The methionine that begins the chain of Staphylococcus uroporphyrinogen-III synthase lies at one edge of the site considered here. Nearby are a loop rich in asparagine and glutamate, a short strand with hydrophobic side chains, and a helix ending in basic residues. The binder is a helical miniprotein of 90 residues. Every structure and binding effect described here is computed, and none is measured.

Target sequence: MAAPVIMTQTSNLNENVEEVIHLPFIRLKKLSFNQELLNDHYDWIIFSSKNAVKFFNEYYPKVDVSHVAAIGEKTKKYCNQRDITVDFFPENFSQEGFINEFTVNKDSRILIPSSAAARPLLQTKLQEQDAEVVKIDLYEPEAYTENIEQAISLLKRGLASGIAFASSSAADYFFEEAEEANLGANYMYYAIGKPTFEKIKQFGFKAEIANEQTIDGLLNIIKESRNRK

Starting binder: SEIEEALKKLAKQILQLIIGLIKRNPDMTKEELEEEFMTDEMLNLFRQQIQANPKLEKYFEKYTDEFKNEFIKEIIRPVIDKYFEKYGKQ

Structure prediction before any mutation:
């Protein structure tokens, strides 16, 4: 019976699977921001993700905002669970749907609480409509160092047989740490998609690539790999 | 029930760790296994497994201050006991 594979994604698995151990390699770090920005009136607040709602929830009662928009279905549901009424959401729950369907008056003041790592497409499109966009960087991704160190320990102790990476950043964080630990021996590596596969290869390791770029695809390639003998 | 199924799957993960630990050190006693699972490293591992499953997260949320003792008593010891009852001679 082979030791389990470490799965590194941030999202839930919805159940425990004996073939794997879940250890996220990336976590979200709360950021400070200029809280004077909360002392203004906003025509709209736009939540682009569940995490934006989560990290902004403590500030939401303090801000004077007329309307709430949500880009995705999960974000809308999360708002409703926090008693935040969503005034706009696109018929097509996607960034493209939101951009195509959402319009604002000239000089509207729009608050966008989001990740510091978010690309500026939404902000840029709203500014093209002459909106005054205030983006607040609420959080950013960072290495989950404790879990990465634990993964190295589990591998060295033979309590894990490999690692499945759900992003190239997770692979980057791991192999940077593993080089310092002089991690030898052959371990099995799995990539959710081609960018992650190429990152593993850049560090000089072989990997199997999931047929579908999903967590289920990672689980499938892990199970297939373990059954080969 | 759904919580019973979630707990059984967690127990299977713990059994895999026990098998791995004993394979590496065949002379481990029940007491040594319990000590291993009491380490901060192992407790973090299990917190991550619980957080990965909302049913388990909800079930254990009431024990946040006493999680360590309740997890060992309710989950770890029964799995260790079953392992030694079935395979152990020491």
């Amino acid at each position: 019976m082979a030791a389990p594979v470490i799965m590194t994604q941030t999202s839930n698995l919805n159940e425990n699977v004996e073939e794997v151990i879940h250890l996220p390699f990336i976590r979200l770090k709360k950021l400070s921001f200029n809280q004077e920005l909360l002392n203004d009136h906003y025509d709209w607040i736009i939540f682009s993700s569940k995490n934006a709602v989560k990290f902004f929830n403590e500030y939401y009662p303090k801000v004077d905002v007329s309307h709430v928009a949500a880009i995705g279905e999960k974000t809308k549901k999360y708002c409703n669970q926090r008693d935040i009424t969503v005034d706009f959401f696109p018929e097509n729950f996607s960034q493209e749907g939101f951009i195509n369907e959402f319009t604002v008056n000239k000089d509207s003041r729009i608050l966008i609480p989001s990740s510091a790592a978010a690309r500026p497409l939404l902000q840029t499109k709203l500014q093209e409509q002459d909106a005054e966009v205030v983006k607040i960087d609420l959080y950013e991704p960072e290495a989950y160092t404790e879990n990465i160190e634990q993964a190295i320990s589990l591998l060295k102790r033979g309590l894990a047989s490999g690692i499945a990476f759900a992003s190239s950043s997770a692979a980057d964080y791991f192999f940077e740490e593993a080089e310092e630990a002089n991690l030898g021996a052959n371990y099995m590596y799995y990539a959710i998609g081609k960018p992650t596969f190429e990152k593993i290869k850049q560090f000089g390791f072989k990997a199997e690539i999931a047929n579908e770029q999903t967590i289920d695809g990672l689980l499938n390639i892990i199970k297939e790999s373990r059954n080969r003998k | 029930s759904e919580i019973e199924e979630a707990l059984k799957k967690l127990a299977k993960q713990i059994l895999q760790l026990i098998i791995g630990l004993i394979k590496r050190n065949p002379d481990m006693t029940k007491e040594e296994l319990e000590e291993e699972f009491m380490t901060d490293e192992m407790l973090n591992l299990f917190r991550q497994q619980i957080q990965a499953n909302p049913k388990l997260e909800k079930y254990f949320e009431k024990y946040t201050d006493e999680f360590k003792n309740e997890f060992i008593k309710e989950i770890i010891r029964p799995v260790i006991d079953k392992y030694f009852e079935k395979y152990g001679k020491q």

We begin in the binder's third helix by mutating glutamine 48 to aspartate. This change greatly decreases predicted affinity. Gln48 rests against the target's Leu23 and hydrogen bonds to its Tyr144, whereas the mutant cannot be placed on the target with confidence. A short, charged side chain may be costly beside a leucine, but that is only an inference.

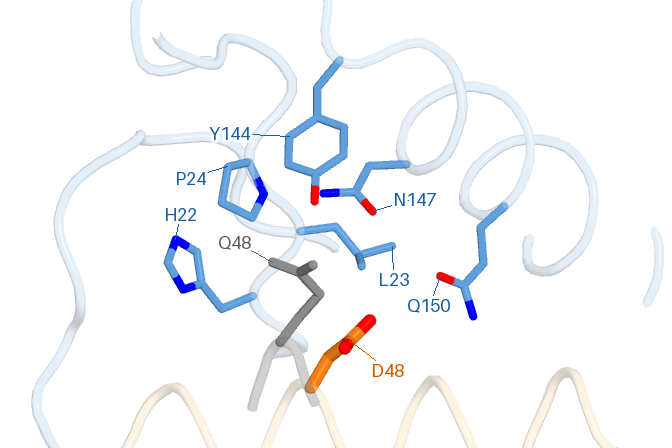
Glutamine 48 to aspartate near the target's Leu23 and Tyr144, with the old side chain gray, the new one orange and target residues blue. These views use one predicted model apiece and draw its polar contacts as dashes; the text goes by what most predictions agree on, which may be fewer bonds.

Returning to the start, we mutate lysine 9 to arginine, in the first helix, and glutamine 48 to leucine. This design is predicted to stick about as well as the starting binder. Arg9 preserves the salt bridge to the target's Glu15. Leu48 gives up the bond to Tyr144 and only grazes the target, suggesting that this bond is dispensable and that aspartate's charge was the trouble. Neither mutation is kept.

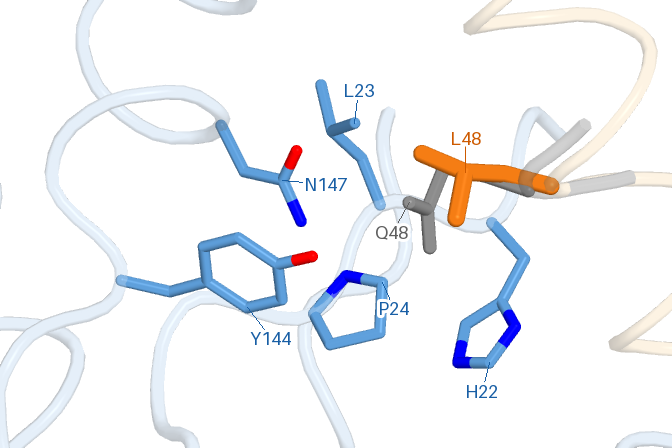
Glutamine 48 to leucine beside the target's His22, Leu23 and Asn147.

Swap leucine 17 to phenylalanine in the first helix and alanine 52 to histidine in the third, and modelled binding ends up much like that of the start. Phe17 reaches the target's Pro4, Ile21 and Leu159, while His52 lies against its Asn12, His22 and Pro24 and hydrogen bonds to His22. Elsewhere, the binder's Asn44 loses its bonds to the target's Asn147 and Gln150, which may offset the gains. We leave both mutations behind.

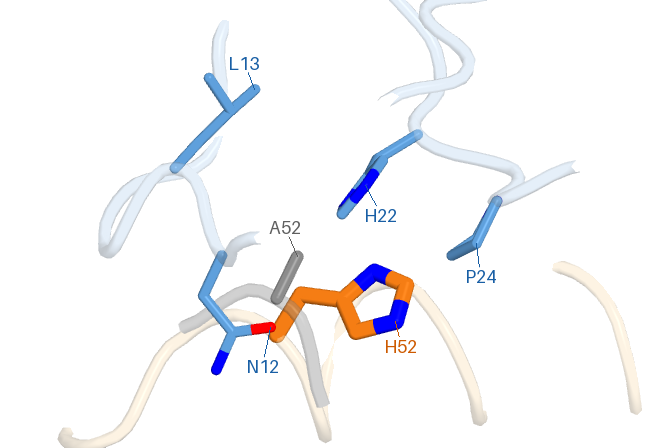
Alanine 52 to histidine among the target's Asn12, His22 and Pro24.

At the start of the fourth helix, we mutate proline 54 to asparagine. The change increases predicted affinity. Proline simply leans on the target's Asn14, whereas asparagine hydrogen bonds to Asn12, Asn14 and the backbone of Leu13. The two main chains also bond here. Proline has neither a backbone NH nor a polar side chain, so replacing it plausibly lets the binder pair with this loop. This becomes the best design so far.

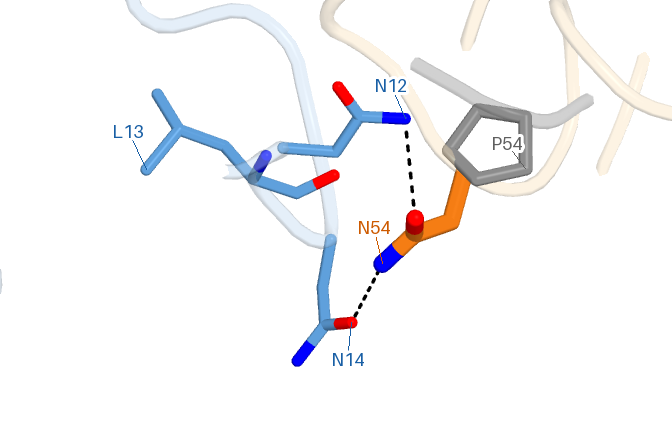
Proline 54 to asparagine by the target's Asn12, Leu13 and Asn14, with the old binder laid onto the new pose.

On that background we mutate glutamine 16 to arginine, in the first helix, and asparagine 53 to serine, in the loop before the fourth. The binder is predicted to stick better than the best design so far. Arg16 retains contact with the target's Met1 and adds a salt bridge to Glu18 and bonds to the backbone of Ala2 and Glu18, though it approaches the like-charged Arg226. Ser53 trades a bond to the target's Asn16 for contact with Glu15. Either mutation could be responsible, and both are carried forward with Asn54.

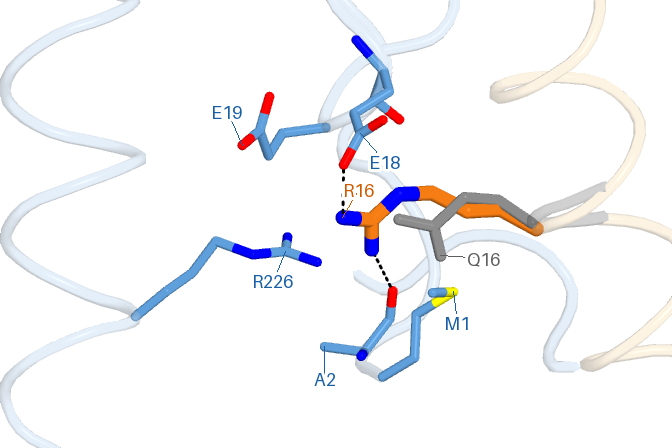
Glutamine 16 to arginine near the target's Met1, Ala2, Glu18 and Arg226.

Swap arginine 24 to glutamine, late in the first helix, and computed binding stays about level with the best design so far. Arg24 hydrogen bonds to the backbone of the target's Arg157 and touches Gly158. Glutamine merely rests on Arg157, so the bond appears to contribute little. Arg24 stays.

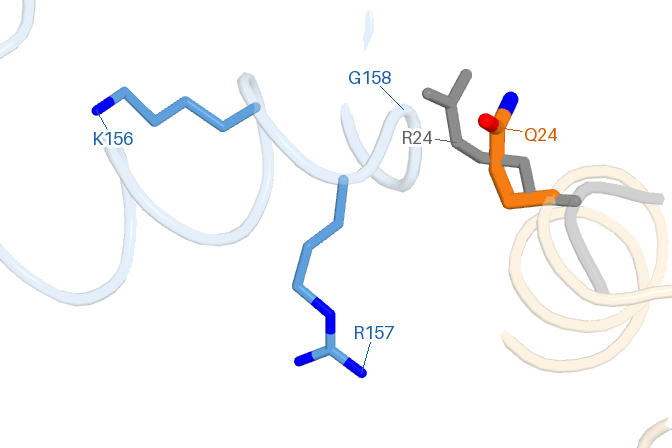
Arginine 24 to glutamine beside the target's Arg157 and Gly158.

Next we mutate leucine 21 to isoleucine, in the first helix, and asparagine 54 to aspartate. Together they decrease predicted affinity. Ile21 still touches the target's Leu159, and Asp54 reproduces asparagine's contacts with the loop, so these contacts do not explain the loss. A negative charge near an acidic loop could be at fault, as could a branched side chain within a helix. Both mutations are dropped.

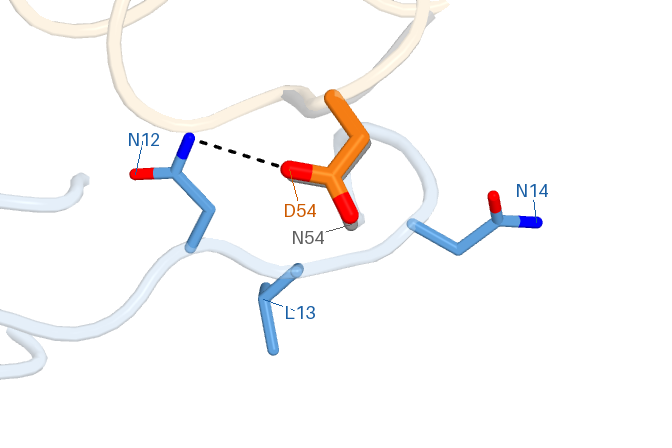
Asparagine 54 to aspartate against the target's Asn12, Leu13 and Asn14.

The binder bearing glycine 20 to leucine, also in the first helix, is expected to hold on about as well as the best design so far. Glycine scarcely reaches the target, while leucine meets its Ala3. Meanwhile the binder's Gln13 slips off the target's Glu18 and Ile21. There seems to be room for a side chain but no net reward, so we keep glycine.

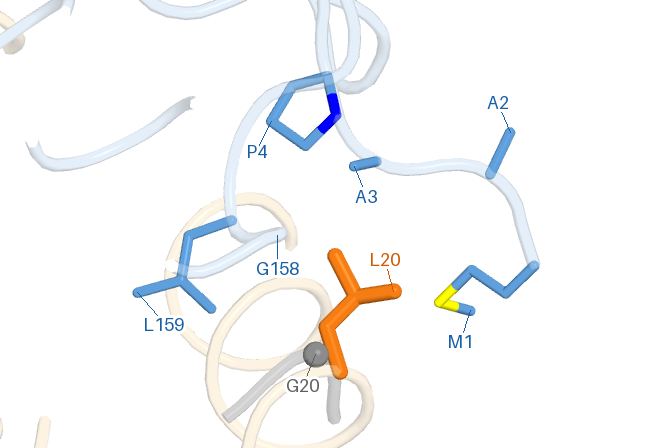
Glycine 20 to leucine near the target's Ala3 and Leu159.

Swap glutamine 13 to leucine and arginine 16 to isoleucine, a turn apart in the first helix, and we get a weaker predicted binder. Leu13 still touches the target's Ile21 but cannot make glutamine's bonds to the backbone of Val17 and Val20. Ile16 packs against Met1 and Pro4 but forfeits the salt bridge to Glu18. Hydrophobic contact probably fails to replace the polar interactions, though we cannot divide the blame. Neither is kept.

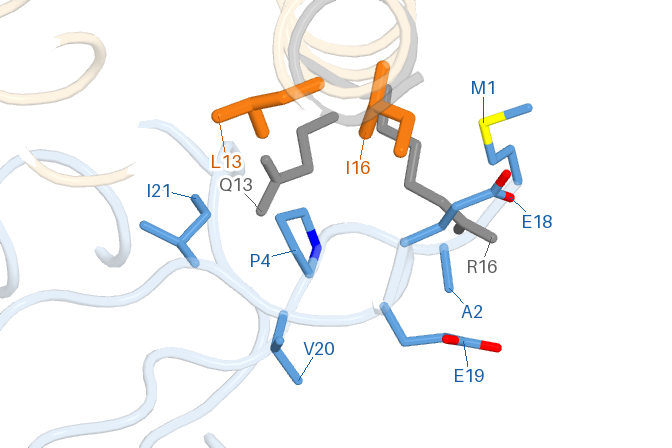
Arginine 16 to isoleucine and glutamine 13 to leucine near the target's Met1, Pro4, Glu18, Val20 and Ile21.

Now we mutate arginine 16 back to glutamine, along with arginine 24 to glutamate. The pair leaves predicted affinity about the same. Gln16 touches only the target's Met1, and Glu24 only its Gly158. Unless the mutations compensate for each other, the salt bridge to Glu18 matters less than it appears to, hinting that Ser53 contributed to the earlier gain. The best design so far retains both arginines.

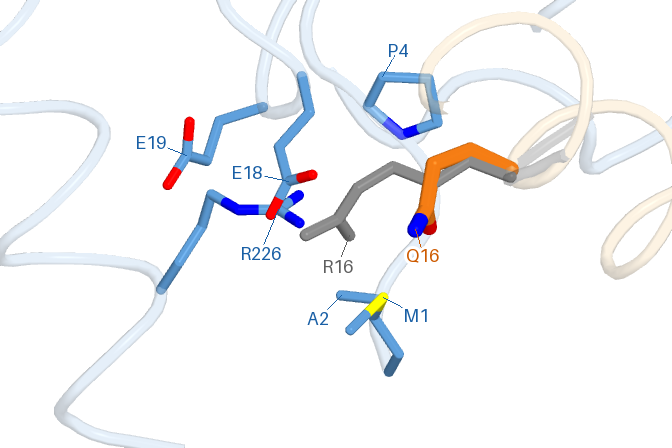
Arginine 16 to glutamine near the target's Met1 and Glu18.

With serine 53 to valine, the binder is predicted to stick far worse than the best design so far. Valine keeps the contact with the target's Glu15 and adds one with Asn16, but the backbone bond from the binder's Gln49 to Asn16 disappears. Those changes hardly explain so large a drop. A branched, nonpolar residue may suit this polar junction, or the shape of the binder's loop, poorly. Serine stays.

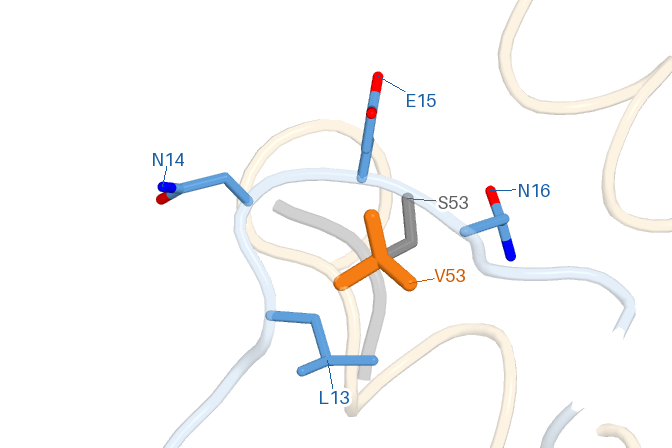
Serine 53 to valine beside the target's Glu15 and Asn16.

Swap glutamine 13 to serine on its own, and the design ends up weaker in the model. Glutamine lies along the target's Asn16, Glu18 and Ile21 and bonds to the backbone of Val17 and Val20, while serine makes only glancing contact. Taken with the leucine design, this suggests that the position needs both reach and hydrogen bonding. We keep Gln13.

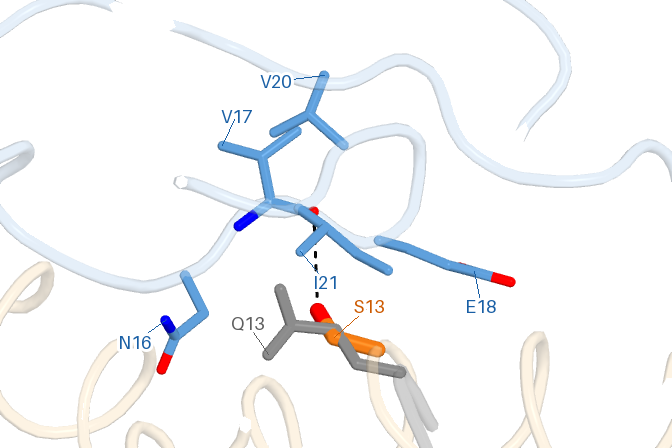
Glutamine 13 to serine facing the target's Asn16, Val17, Glu18, Val20 and Ile21.

In the third helix, changing methionine 42 to leucine decreases computed affinity. Neither side chain does more than brush the target, methionine at Gln150 and leucine at Leu154 and Leu159. The binder's Gln13 and Leu17 both lose some packing, so the effect may be indirect, through the way the helices sit together. Met42 is retained.

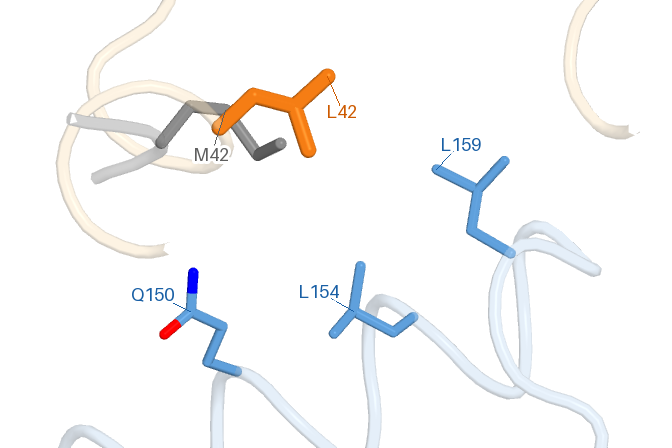
Methionine 42 to leucine near the target's Gln150, Leu154 and Leu159.

The design carrying lysine 12 to aspartate, in the first helix, is expected to bind less tightly than the best design so far. Both side chains lie against the target's Glu18, but aspartate brings a negative charge up to another. Repulsion is the likely cause, even though lysine forms no salt bridge here. Lys12 stays.

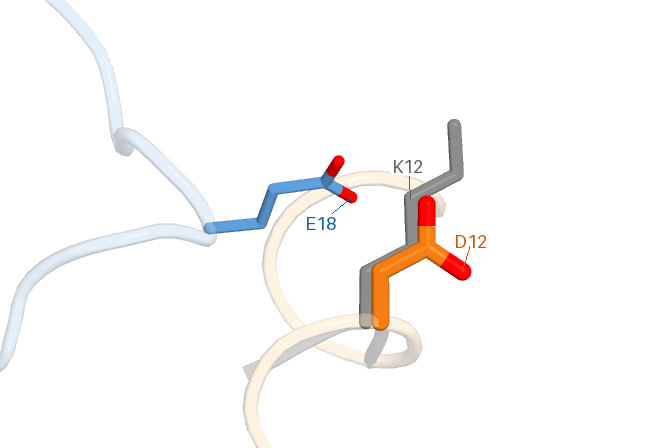
Lysine 12 to aspartate next to the target's Glu18.

Swap glutamate 36 to glutamine in the second helix and glutamine 48 to tyrosine, and predicted binding matches the best design so far. The salt bridge from position 36 to the target's Arg157 becomes a hydrogen bond. Tyr48 exchanges glutamine's bond, which in this background goes to Asn147, for packing on His22 and Pro24. Position 48 again seems to accept an uncharged replacement, but neither mutation is adopted.

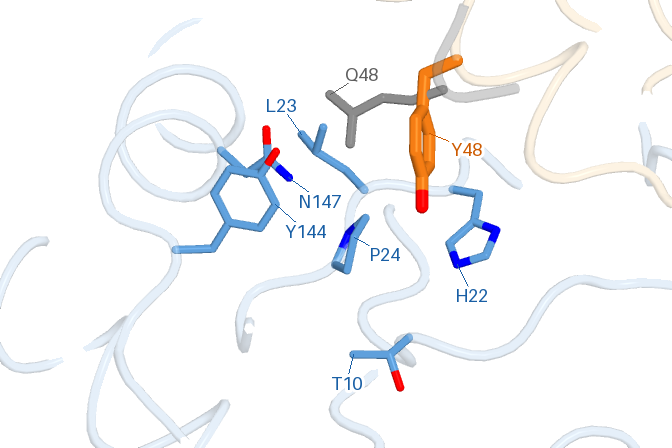
Glutamine 48 to tyrosine near the target's His22, Pro24 and Asn147.

The best design overall therefore carries glutamine 16 to arginine, asparagine 53 to serine and proline 54 to asparagine. It is predicted to bind more strongly than the start, with a confidently modelled interface.

Final binder: SEIEEALKKLAKQILRLIIGLIKRNPDMTKEELEEEFMTDEMLNLFRQQIQASNKLEKYFEKYTDEFKNEFIKEIIRPVIDKYFEKYGKQ

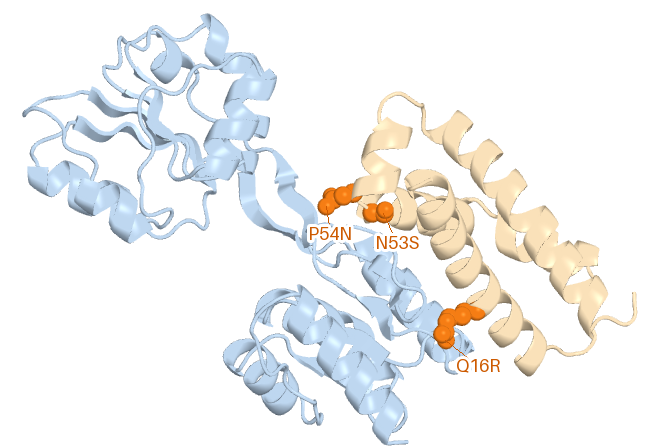
The final complex, with the target pale blue, the binder pale orange and the side chains that differ from the start as orange spheres.

For this target, the predictions favor polar pairing with the loop and strand from Asn12 to His22. On the binder, that means asparagine at 54, the only gain traced to a single mutation, a small polar residue such as serine at 53, and glutamine at 13 to reach the target's backbone. Lysine at 12 suits the neighboring Glu18, and lysine or arginine at 9 meets Glu15. Arginine at 16 also pairs with Glu18, although glutamine may serve. The binder's Leu17, Leu21 and Leu45 supply hydrophobic contact around the target's Pro4, Ile21, Leu23 and Leu159, and methionine is preferred to leucine at 42.

Binder positions 20, 24 and 36 look tolerant, as does 48 when uncharged, and extra bulk at 17 and 52 together brings no predicted gain. The predictions disfavor aspartate at 12 or 48, valine at 53 and serine at 13. They also argue against making 13 and 16 both hydrophobic, or combining isoleucine at 21 with aspartate at 54.